Scientist: The target is an RNA 2',3'-cyclic phosphodiesterase from Acidimicrobiales, or possibly one domain of it: MARAFISAPLDEQTKKMLLQLDRSQADVKWVEPEQWHITMQFFDAVNLEELRDRFAKIEAAQTIGVLGPRVTQFGDRHLVVPVQGLSRLAENVRQSTGRLAPKQQLPFVGHITLGRTKSDIVPNLAGATVQGNFRVERLMLMESVISSTGATHTLVDSTSLIPLDVSAHSNDI

The starting design is a 65-residue minibinder: MKSRAKFLFKIALDYLQFFYERNKDDPEKVKKYKKLVKKLKRVKKKGPSPEEALKLYDEIFEELQ

The predicted pose of the binder on its target:
Amino acid sequence: MARAFISAPLDEQTKKMLLQLDRSQADVKWVEPEQWHITMQFFDAVNLEELRDRFAKIEAAQTIGVLGPRVTQFGDRHLVVPVQGLSRLAENVRQSTGRLAPKQQLPFVGHITLGRTKSDIVPNLAGATVQGNFRVERLMLMESVISSTGATHTLVDSTSLIPLDVSAHSNDI
Amino acid sequence: MKSRAKFLFKIALDYLQFFYERNKDDPEKVKKYKKLVKKLKRVKKKGPSPEEALKLYDEIFEELQ
């Protein structure tokens, strides 16, 4: 049984934009930019081979994620960038991986975690304007291994999403 | 109000404020803004479930596109 998650990566333009945010505040534990992502589905304890088989069969269209509009606190401990537009993709992932996911889970709310704080701290970056969009072109299957030094994420597999057919799109009115 | 619903309503209000600021000279868009703010306040007052809050959040996002 493994701890795992399926994630959507940022595109390069979005990563460049988020790198401009002032992440110098010392009492925030910042997420490394290489680790920025949107978690589409989490798995507490799963047979990794069974999950990988289901993951490889996901068939979903490329989807536009919309950032922002502000850096926001999520709960007491997380500073995030909200992401809209990914709910249908998340539902497709959930349906494709079905019974492997936790039986009780909160509804999908798209976000990118920038950092973690204690509950009595309001980071200076909270409320900063962040706006833009990006295309989710692929999904990543990650294994999470927890040790005495923290969590380590290992890439297990990736899969490309289906591009929109330009001729079919331009014929829709 | 649960943490997820509070988060979703804050984001929805931020979008509505940006929409108003960009469109405050357009009477039809101001009317849409007022309608959506009223709906958000009404739903918030009822103490919505996380699922109900998410449904309204997605609706507002789509209406402002």
């Amino acid at each position: 049984m493994a701890r795992a998650f399926i994630s959507a990566p940022l595109d390069e333009q979005t990563k460049k934009m988020l790198l401009q945010l002032d992440r110098s505040q010392a009492d925030v534990k910042w997420v490394e930019p290489e680790q920025w992502h949107i978690t589409m589905q989490f798995f507490d304890a799963v047979n990794l081979e069974e999950l990988r088989d289901r993951f490889a069969k996901i068939e979903a269209a490329q989807t536009i994620g919309v950032l922002g509009p502000r850096v926001t606190q999520f709960g007491d401990r997380h500073l995030v960038v909200p992401v809209q537009g990914l709910s249908r993709l998340a539902e497709n992932v959930r349906q494709s991986t079905g019974r492997l996911a936790p039986k009780q889970q909160l509804p999908f709310v798209g976000h990118i975690t920038l950092g973690r704080t204690k509950s009595d701290i309001v980071p200076n970056l909270a409320g900063a304007t962040v706006q833009g969009n990006f295309r989710v072109e692929r999904l990543m299957l990650m294994e999470s291994v927890i040790s005495s030094t923290g969590a380590t994420h290992t890439l297990v597999d990736s899969t490309s999403l289906i591009p929109l057919d330009v001729s079919a799109h331009s014929n829709d009115i | 109000m649960k943490s997820r619903a509070k988060f979703l309503f804050k984001i929805a209000l931020d979008y509505l404020q940006f929409f108003y600021e960009r469109n405050k000279d357009d009477p039809e868009k101001v009317k849409k803004y007022k309608k959506l703010v009223k709906k958000l306040k009404r739903v918030k007052k009822k103490g919505p479930s996380p699922e109900e809050a998410l449904k309204l959040y997605d609706e507002i996002f789509e209406e402002l596109q």

Where do they meet?

Colleague: The binder's first and third helices lie against target strands bearing Val66, Thr72, Phe74 and Gln84, and loops bearing Pro69, Arg70 and Leu106 to Val109. All structures and outcomes here are computed, so real binding may differ.

Scientist: Each step edits the best binder so far, the parent sequence. What does p.Leu8Trp do?

Colleague: Leu8, in the first helix, rests on target Val109. The predicted effect is strongly negative. No reliable pose emerges, perhaps because the bulky indole cannot fit where leucine does.

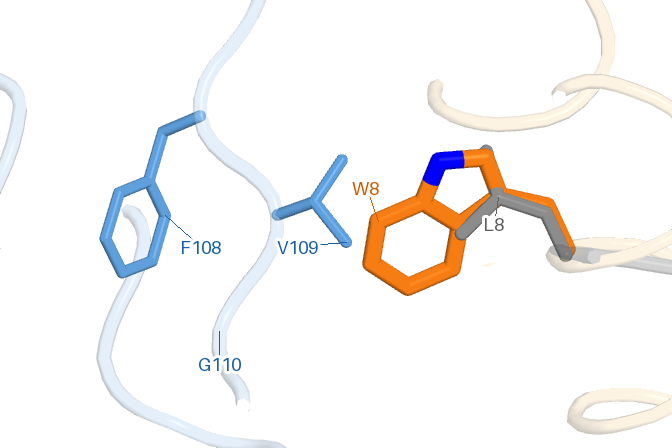
The edit p.Leu8Trp near target Phe108, Val109 and Gly110, with the old side chain gray, the new one orange and target residues blue. In every panel, a dashed line is a polar contact in that particular model; the text counts only contacts that most of the models share.

Scientist: What about p.Phe18His/p.Glu51Asp/p.Tyr57Asp/p.Phe61Leu?

Colleague: Phe18 touches target Arg70, Thr129 and Gln131. In the third helix, Glu51 meets target Pro107, Tyr57 hydrogen-bonds to Gln84, and Phe61 covers Val66 and Gln84. Computed binding drops sharply, and placement becomes uncertain. Changing three aromatic residues may sacrifice too much packing, but no single edit can be blamed.

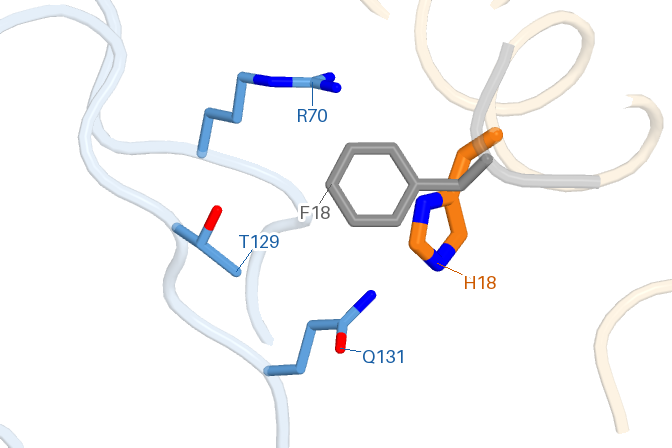
The edit p.Phe18His beside target Arg70, Thr129 and Gln131.

Scientist: And p.Arg4Tyr?

Colleague: Arg4, early in the first helix, lies against target Phe74, Leu106 and Val109 and hydrogen-bonds to the Pro107 backbone. The edit is predicted to be helpful and joins the parent sequence. Tyr4 keeps that bond and contacts Leu106, Pro107 and Val109, though not Phe74. Its ring plausibly suits this nonpolar loop while its hydroxyl serves the backbone.

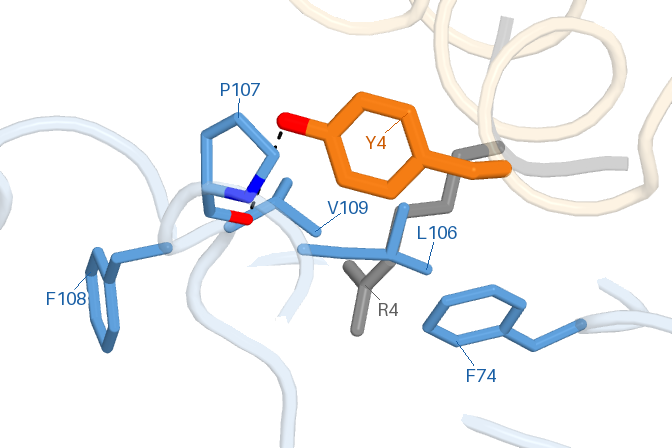
The edit p.Arg4Tyr with target Phe74 and Leu106 to Val109.

Scientist: How does p.Phe18Trp fare?

Colleague: Phe18 now sits on target Pro69 and Arg70. The variant scores far below the parent sequence. Trp18 touches Gln131 instead, the salt bridge from binder Asp14 to target Arg70 disappears, and binder Phe7 leaves target Pro82. In this setting, the larger ring seems to shift the helix.

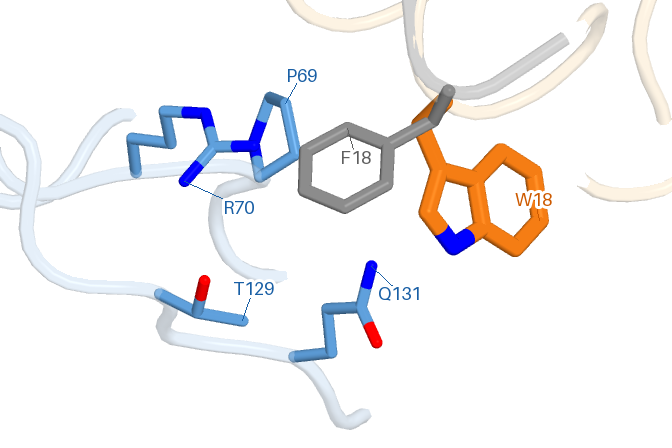
The edit p.Phe18Trp with target Pro69, Arg70, Thr129 and Gln131.

Scientist: Suppose it comes as p.Ser3Lys/p.Gln17Glu/p.Phe18Trp/p.Asp26Asn?

Colleague: Besides those Phe18 contacts, Ser3 grazes target Phe74 and Gly75, Gln17 brushes Arg70, and Asp26 has no lasting partner. The combination is much inferior by the score. Lys3 reaches target Gly75 and Trp18 meets Pro69, while Glu17 and Asn26 hold nothing. Binder Tyr15 loses its hydrogen bond to target Gln84, though the cause of the decline remains unclear.

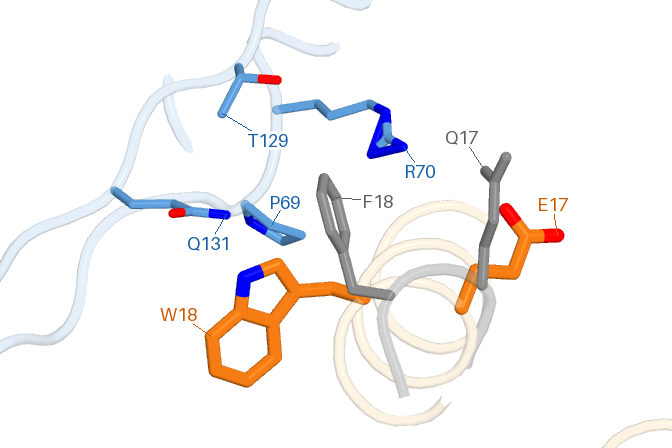
The edits p.Phe18Trp and p.Gln17Glu near target Pro69, Arg70, Thr129 and Gln131.

Scientist: What happens with p.Asp14Glu/p.Phe18Glu/p.Tyr57Met/p.Phe61Leu?

Colleague: Asp14 and Phe18 share target Pro69 and Arg70, with Asp14 making the salt bridge, while Tyr57 and Phe61 both engage Gln84. This set is predicted to be very harmful. The binder has no dependable position, and the loss of three rings is again a possible reason.

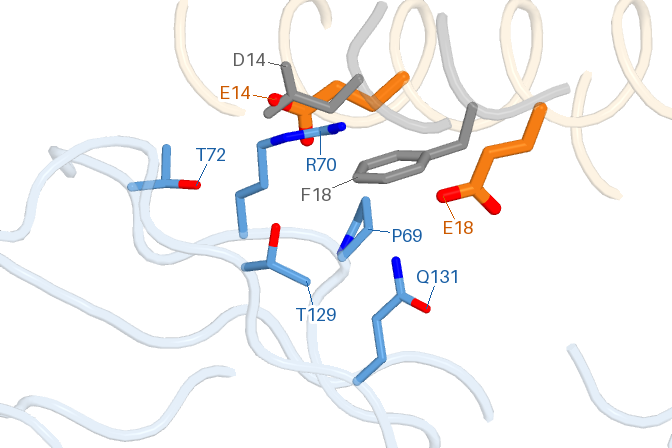
The edits p.Asp14Glu and p.Phe18Glu near target Pro69, Arg70, Thr72, Thr129 and Gln131.

Scientist: And p.Asp14Glu alone?

Colleague: Asp14 touches target Pro69 and pairs with the charge of Arg70. Computed binding goes down steeply. Glu14 still touches Arg70, but without the salt bridge or the Pro69 contact. The charge is unchanged, so the extra methylene probably makes a poorer fit.

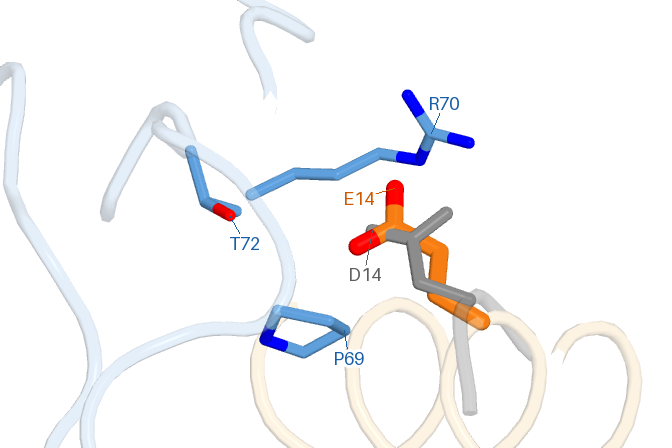
The edit p.Asp14Glu beside target Pro69, Arg70 and Thr72.

Scientist: What comes of p.Lys2Asn/p.Ser3Lys/p.Phe18Trp/p.Leu54Ala?

Colleague: Lys2 has no stable contact, Ser3 skims target Phe74 and Gly75, Phe18 lies on Pro69 and Arg70, and Leu54 touches Pro107. The predicted effect is positive, and all four edits enter the parent sequence.

Asn2 stays free, Lys3 meets target Gly75, Trp18 rests on Pro69, and Ala54 still touches Pro107. Binder Tyr4 gains target Phe74, Ile11 gains Thr72, and Tyr57 regains packing on Gln84, although Tyr15 loses its hydrogen bond there. The smaller alanine might let the helices settle differently, but no edit is isolated. Given its earlier results, Trp18 cannot simply take the credit.

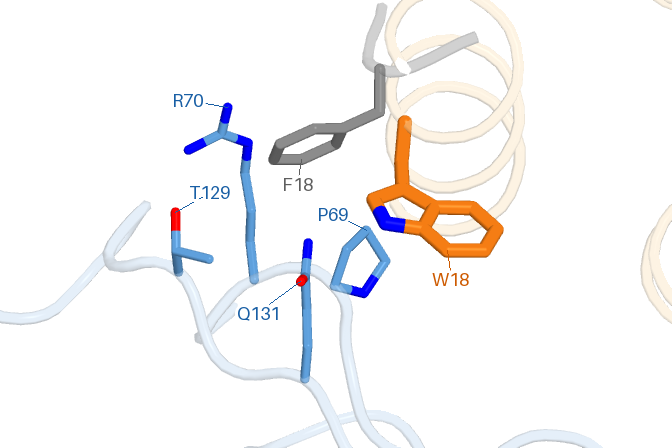
The edit p.Phe18Trp among target Pro69, Arg70, Thr129 and Gln131.

Scientist: How about p.Tyr4Leu/p.Phe7Ile/p.Tyr15Ile/p.Tyr57Gln?

Colleague: Tyr4 spans target Phe74 and the Pro107 loop, and Phe7 covers Thr72, Phe74, Val80 and Val109. Tyr15 touches target Pro69 and Gln84, and Tyr57 engages Gln84 and Val109. The result scores below the parent sequence. Leu4 keeps only target Leu106 and Pro107, without the hydrogen bond. Ile7 retains just Phe74 and Ile15 just Gln84, which Gln57 hardly reaches. The smaller side chains apparently cover too little surface.

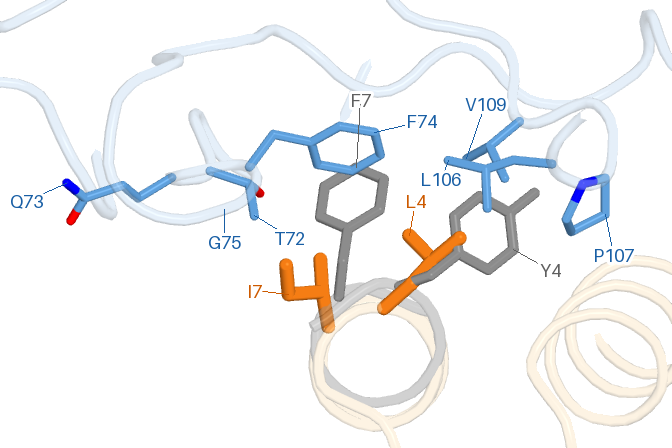
The edits p.Tyr4Leu and p.Phe7Ile near target Thr72 to Gly75, Leu106, Pro107 and Val109.

Scientist: What does p.Asp14Glu/p.Glu51Leu/p.Tyr57Glu/p.Asp58Val give?

Colleague: Asp14 now touches only target Pro69, and Glu51 touches Pro107. Tyr57 and Asp58 hydrogen-bond to target Gln84 and Ser87, respectively. By the score, the variant is far inferior. Glu14 stays on Pro69, but Leu51 and Val58 only brush their partners, and both hydrogen bonds vanish even though Glu57 still contacts Gln84. Those losses may add to the cost Glu14 shows alone.

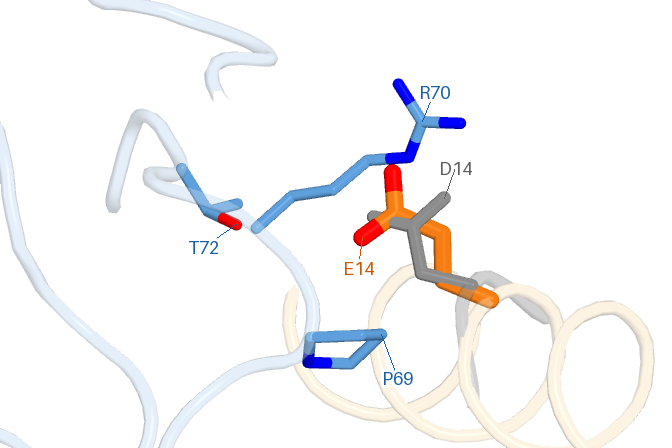
The edit p.Asp14Glu with target Pro69, Arg70 and Thr72.

Scientist: And p.Ile11Phe/p.Asp14Trp/p.Glu51Lys/p.Phe61Leu?

Colleague: Ile11 nestles against target Thr72 and Pro82, Asp14 against Pro69, Glu51 against Pro107, and Phe61 against Val66, Gln84 and Gly85. A large negative effect is predicted, with no trustworthy pose. Two added rings could crowd the first helix's binding face, though the other edits may contribute.

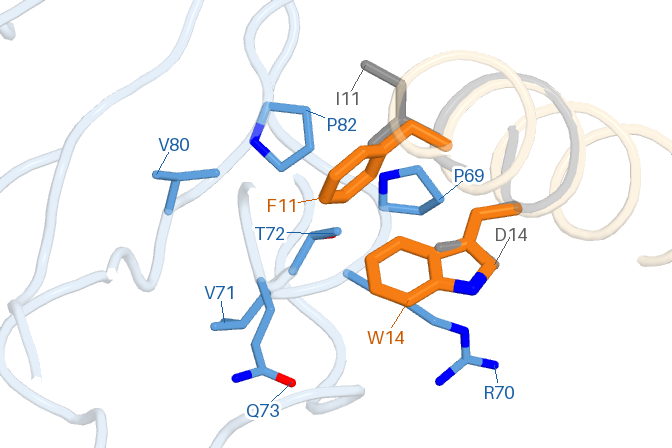
The edits p.Asp14Trp and p.Ile11Phe, overlaid on the parent sequence's pose, near target Pro69 to Gln73, Val80 and Pro82.

Scientist: What about p.Asp25Gly?

Colleague: Asp25 sits in a binder loop with no persistent target contact. The edit is predicted to be harmless but brings no gain, so it is not kept. Gly25 makes no contact either, which likely explains the indifference.

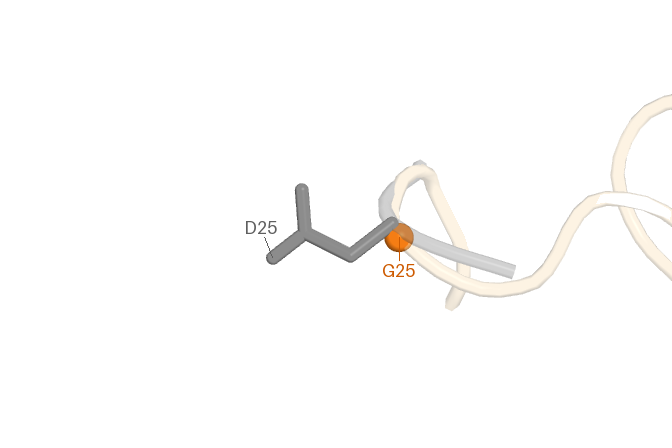
The edit p.Asp25Gly, with no target residue near enough to draw.

Scientist: How does p.Tyr4Leu/p.Ile11Lys/p.Glu51Asp/p.Tyr57Leu turn out?

Colleague: Tyr4 and Tyr57 hydrogen-bond to target Pro107 and Gln84, Ile11 contacts Thr72 and Pro82, and Glu51 leans on Pro107. Computed binding falls a long way, and the pose is unresolved. Both hydroxyls are gone and a charge replaces a nonpolar contact, any of which could matter.

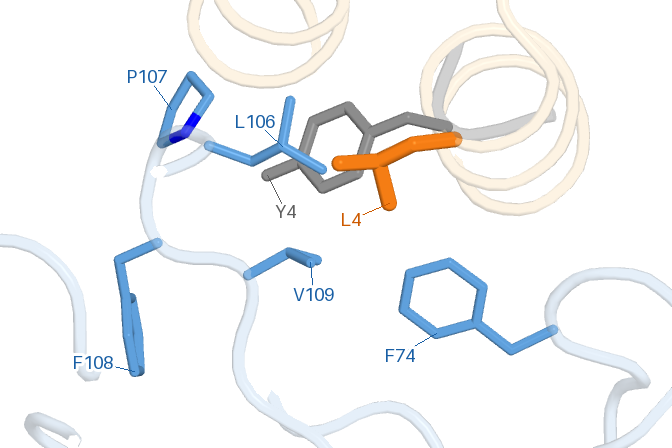
The edit p.Tyr4Leu, overlaid on the parent sequence's pose, with target Phe74 and Leu106 to Val109.

Scientist: What if the only edit is p.Tyr4Ile?

Colleague: Tyr4 contacts target Phe74, Leu106, Pro107 and Val109, including that backbone bond. Isoleucine is predicted to be harmful. It retains only Phe74 and Leu106, and binder Pro50, Glu51 and Tyr57 also lose contacts with the loop. Being hydrophobic seems insufficient without reach and a hydrogen-bond donor.

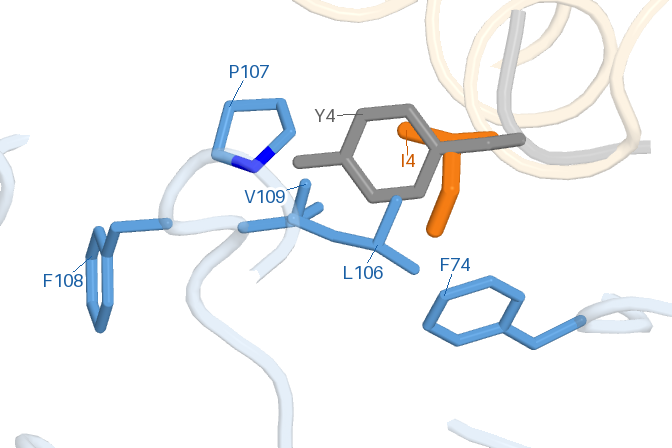
The edit p.Tyr4Ile beside target Phe74 and Leu106 to Val109.

Scientist: And going back, with p.Tyr4Arg?

Colleague: This gives up the same tyrosine contacts. The variant scores about level with the parent sequence, which keeps Tyr4. Arg4 misses target Phe74 but touches Leu106, Pro107 and Val109 and makes the backbone bond. A long donor of either kind seems to serve, and tyrosine's earlier advantage appears to depend on the surrounding sequence.

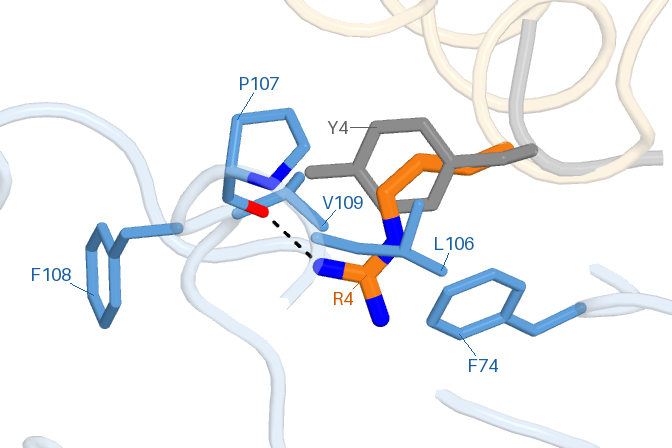
The edit p.Tyr4Arg with target Phe74 and Leu106 to Val109.

Scientist: What does p.Glu51Leu do by itself?

Colleague: Glu51 lies against target Pro107. Computed binding is essentially unchanged, and the edit is not carried forward. Leu51 makes the same contact, suggesting that the negative charge is dispensable here.

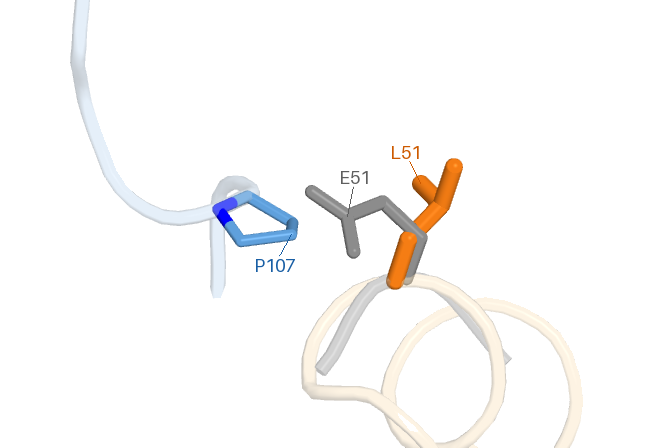
The edit p.Glu51Leu next to target Pro107.

Scientist: And p.Phe61Lys?

Colleague: Phe61, late in the third helix, covers target Val66, Gln84 and Gly85. Lysine is predicted to be severely harmful. It leaves that patch for target Ile173, and binder Ile11, Trp18 and Pro50 each lose a contact. A flexible, charged chain probably cannot replace the flat ring anchoring this end.

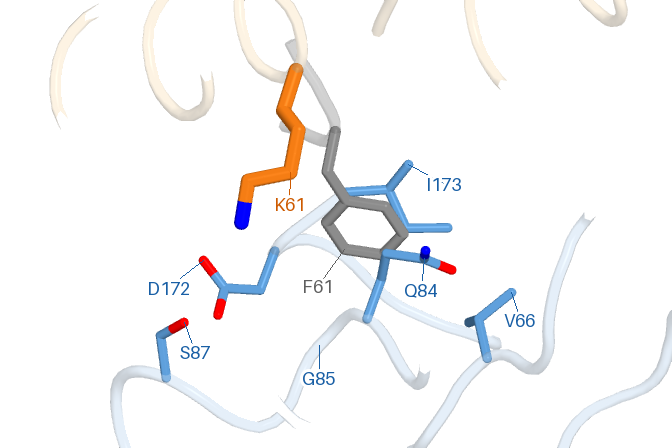
The edit p.Phe61Lys with target Val66, Gln84, Gly85, Ser87, Asp172 and Ile173.

Scientist: What about p.Tyr4Met/p.Phe7Ile/p.Tyr57Asn/p.Asp58Gln?

Colleague: Tyr4 and Phe7 cover the patch around target Phe74 and Val109, while Tyr57 and Asp58 bond to Gln84 and Ser87. The combination is inferior by the score. Gln58 preserves the Ser87 bond, but Met4 touches only Leu106 and Val109, Ile7 only Phe74, and Asn57 scarcely meets Gln84. Reduced packing and the two lost tyrosine bonds are likely contributors.

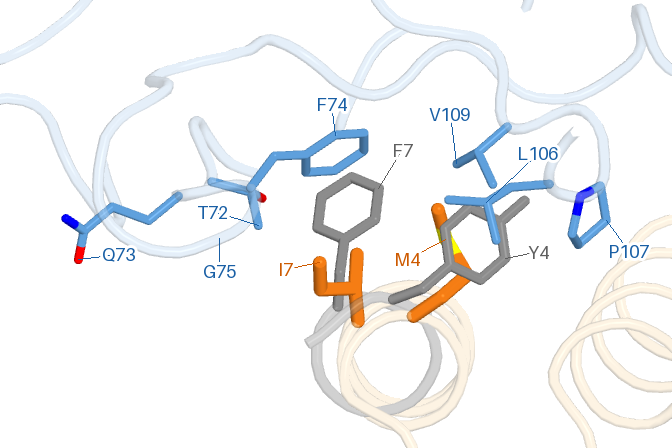
The edits p.Tyr4Met and p.Phe7Ile near target Thr72 to Gly75, Leu106, Pro107 and Val109.

Scientist: Which design comes out best overall?

Colleague: The one carrying p.Lys2Asn/p.Ser3Lys/p.Arg4Tyr/p.Phe18Trp/p.Leu54Ala. It scores far above the starting design, with a confidently predicted interface: MNKYAKFLFKIALDYLQWFYERNKDDPEKVKKYKKLVKKLKRVKKKGPSPEEAAKLYDEIFEELQ

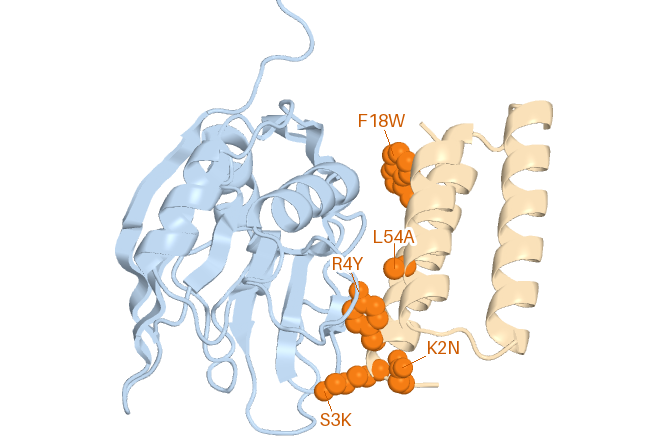
The whole final complex, with the target pale blue, the binder pale orange and side chains that differ from the start as orange spheres.

Scientist: So what does this target want from a binder?

Colleague: The predictions favor a long side chain at binder position 4, tyrosine or arginine, that lies along the target's Leu106 to Val109 loop and hydrogen-bonds to the Pro107 backbone. They also favor leucine over tryptophan at 8, aspartate over glutamate at 14, and phenylalanine over lysine at 61, against target Val66, Gln84 and Gly85.

Binder Phe7 and Ile11 supply nonpolar packing on the target strands, Tyr15 and Tyr57 engage target Gln84, and Asp58 bonds to Ser87, although these positions change only in groups. Binder positions 25 and 51 tolerate the single edits tried, while Trp18 depends on its companions. The things to avoid are extra bulk at 8 or 14, purely aliphatic residues at 4, a charge at 61, and removing several interface rings at once.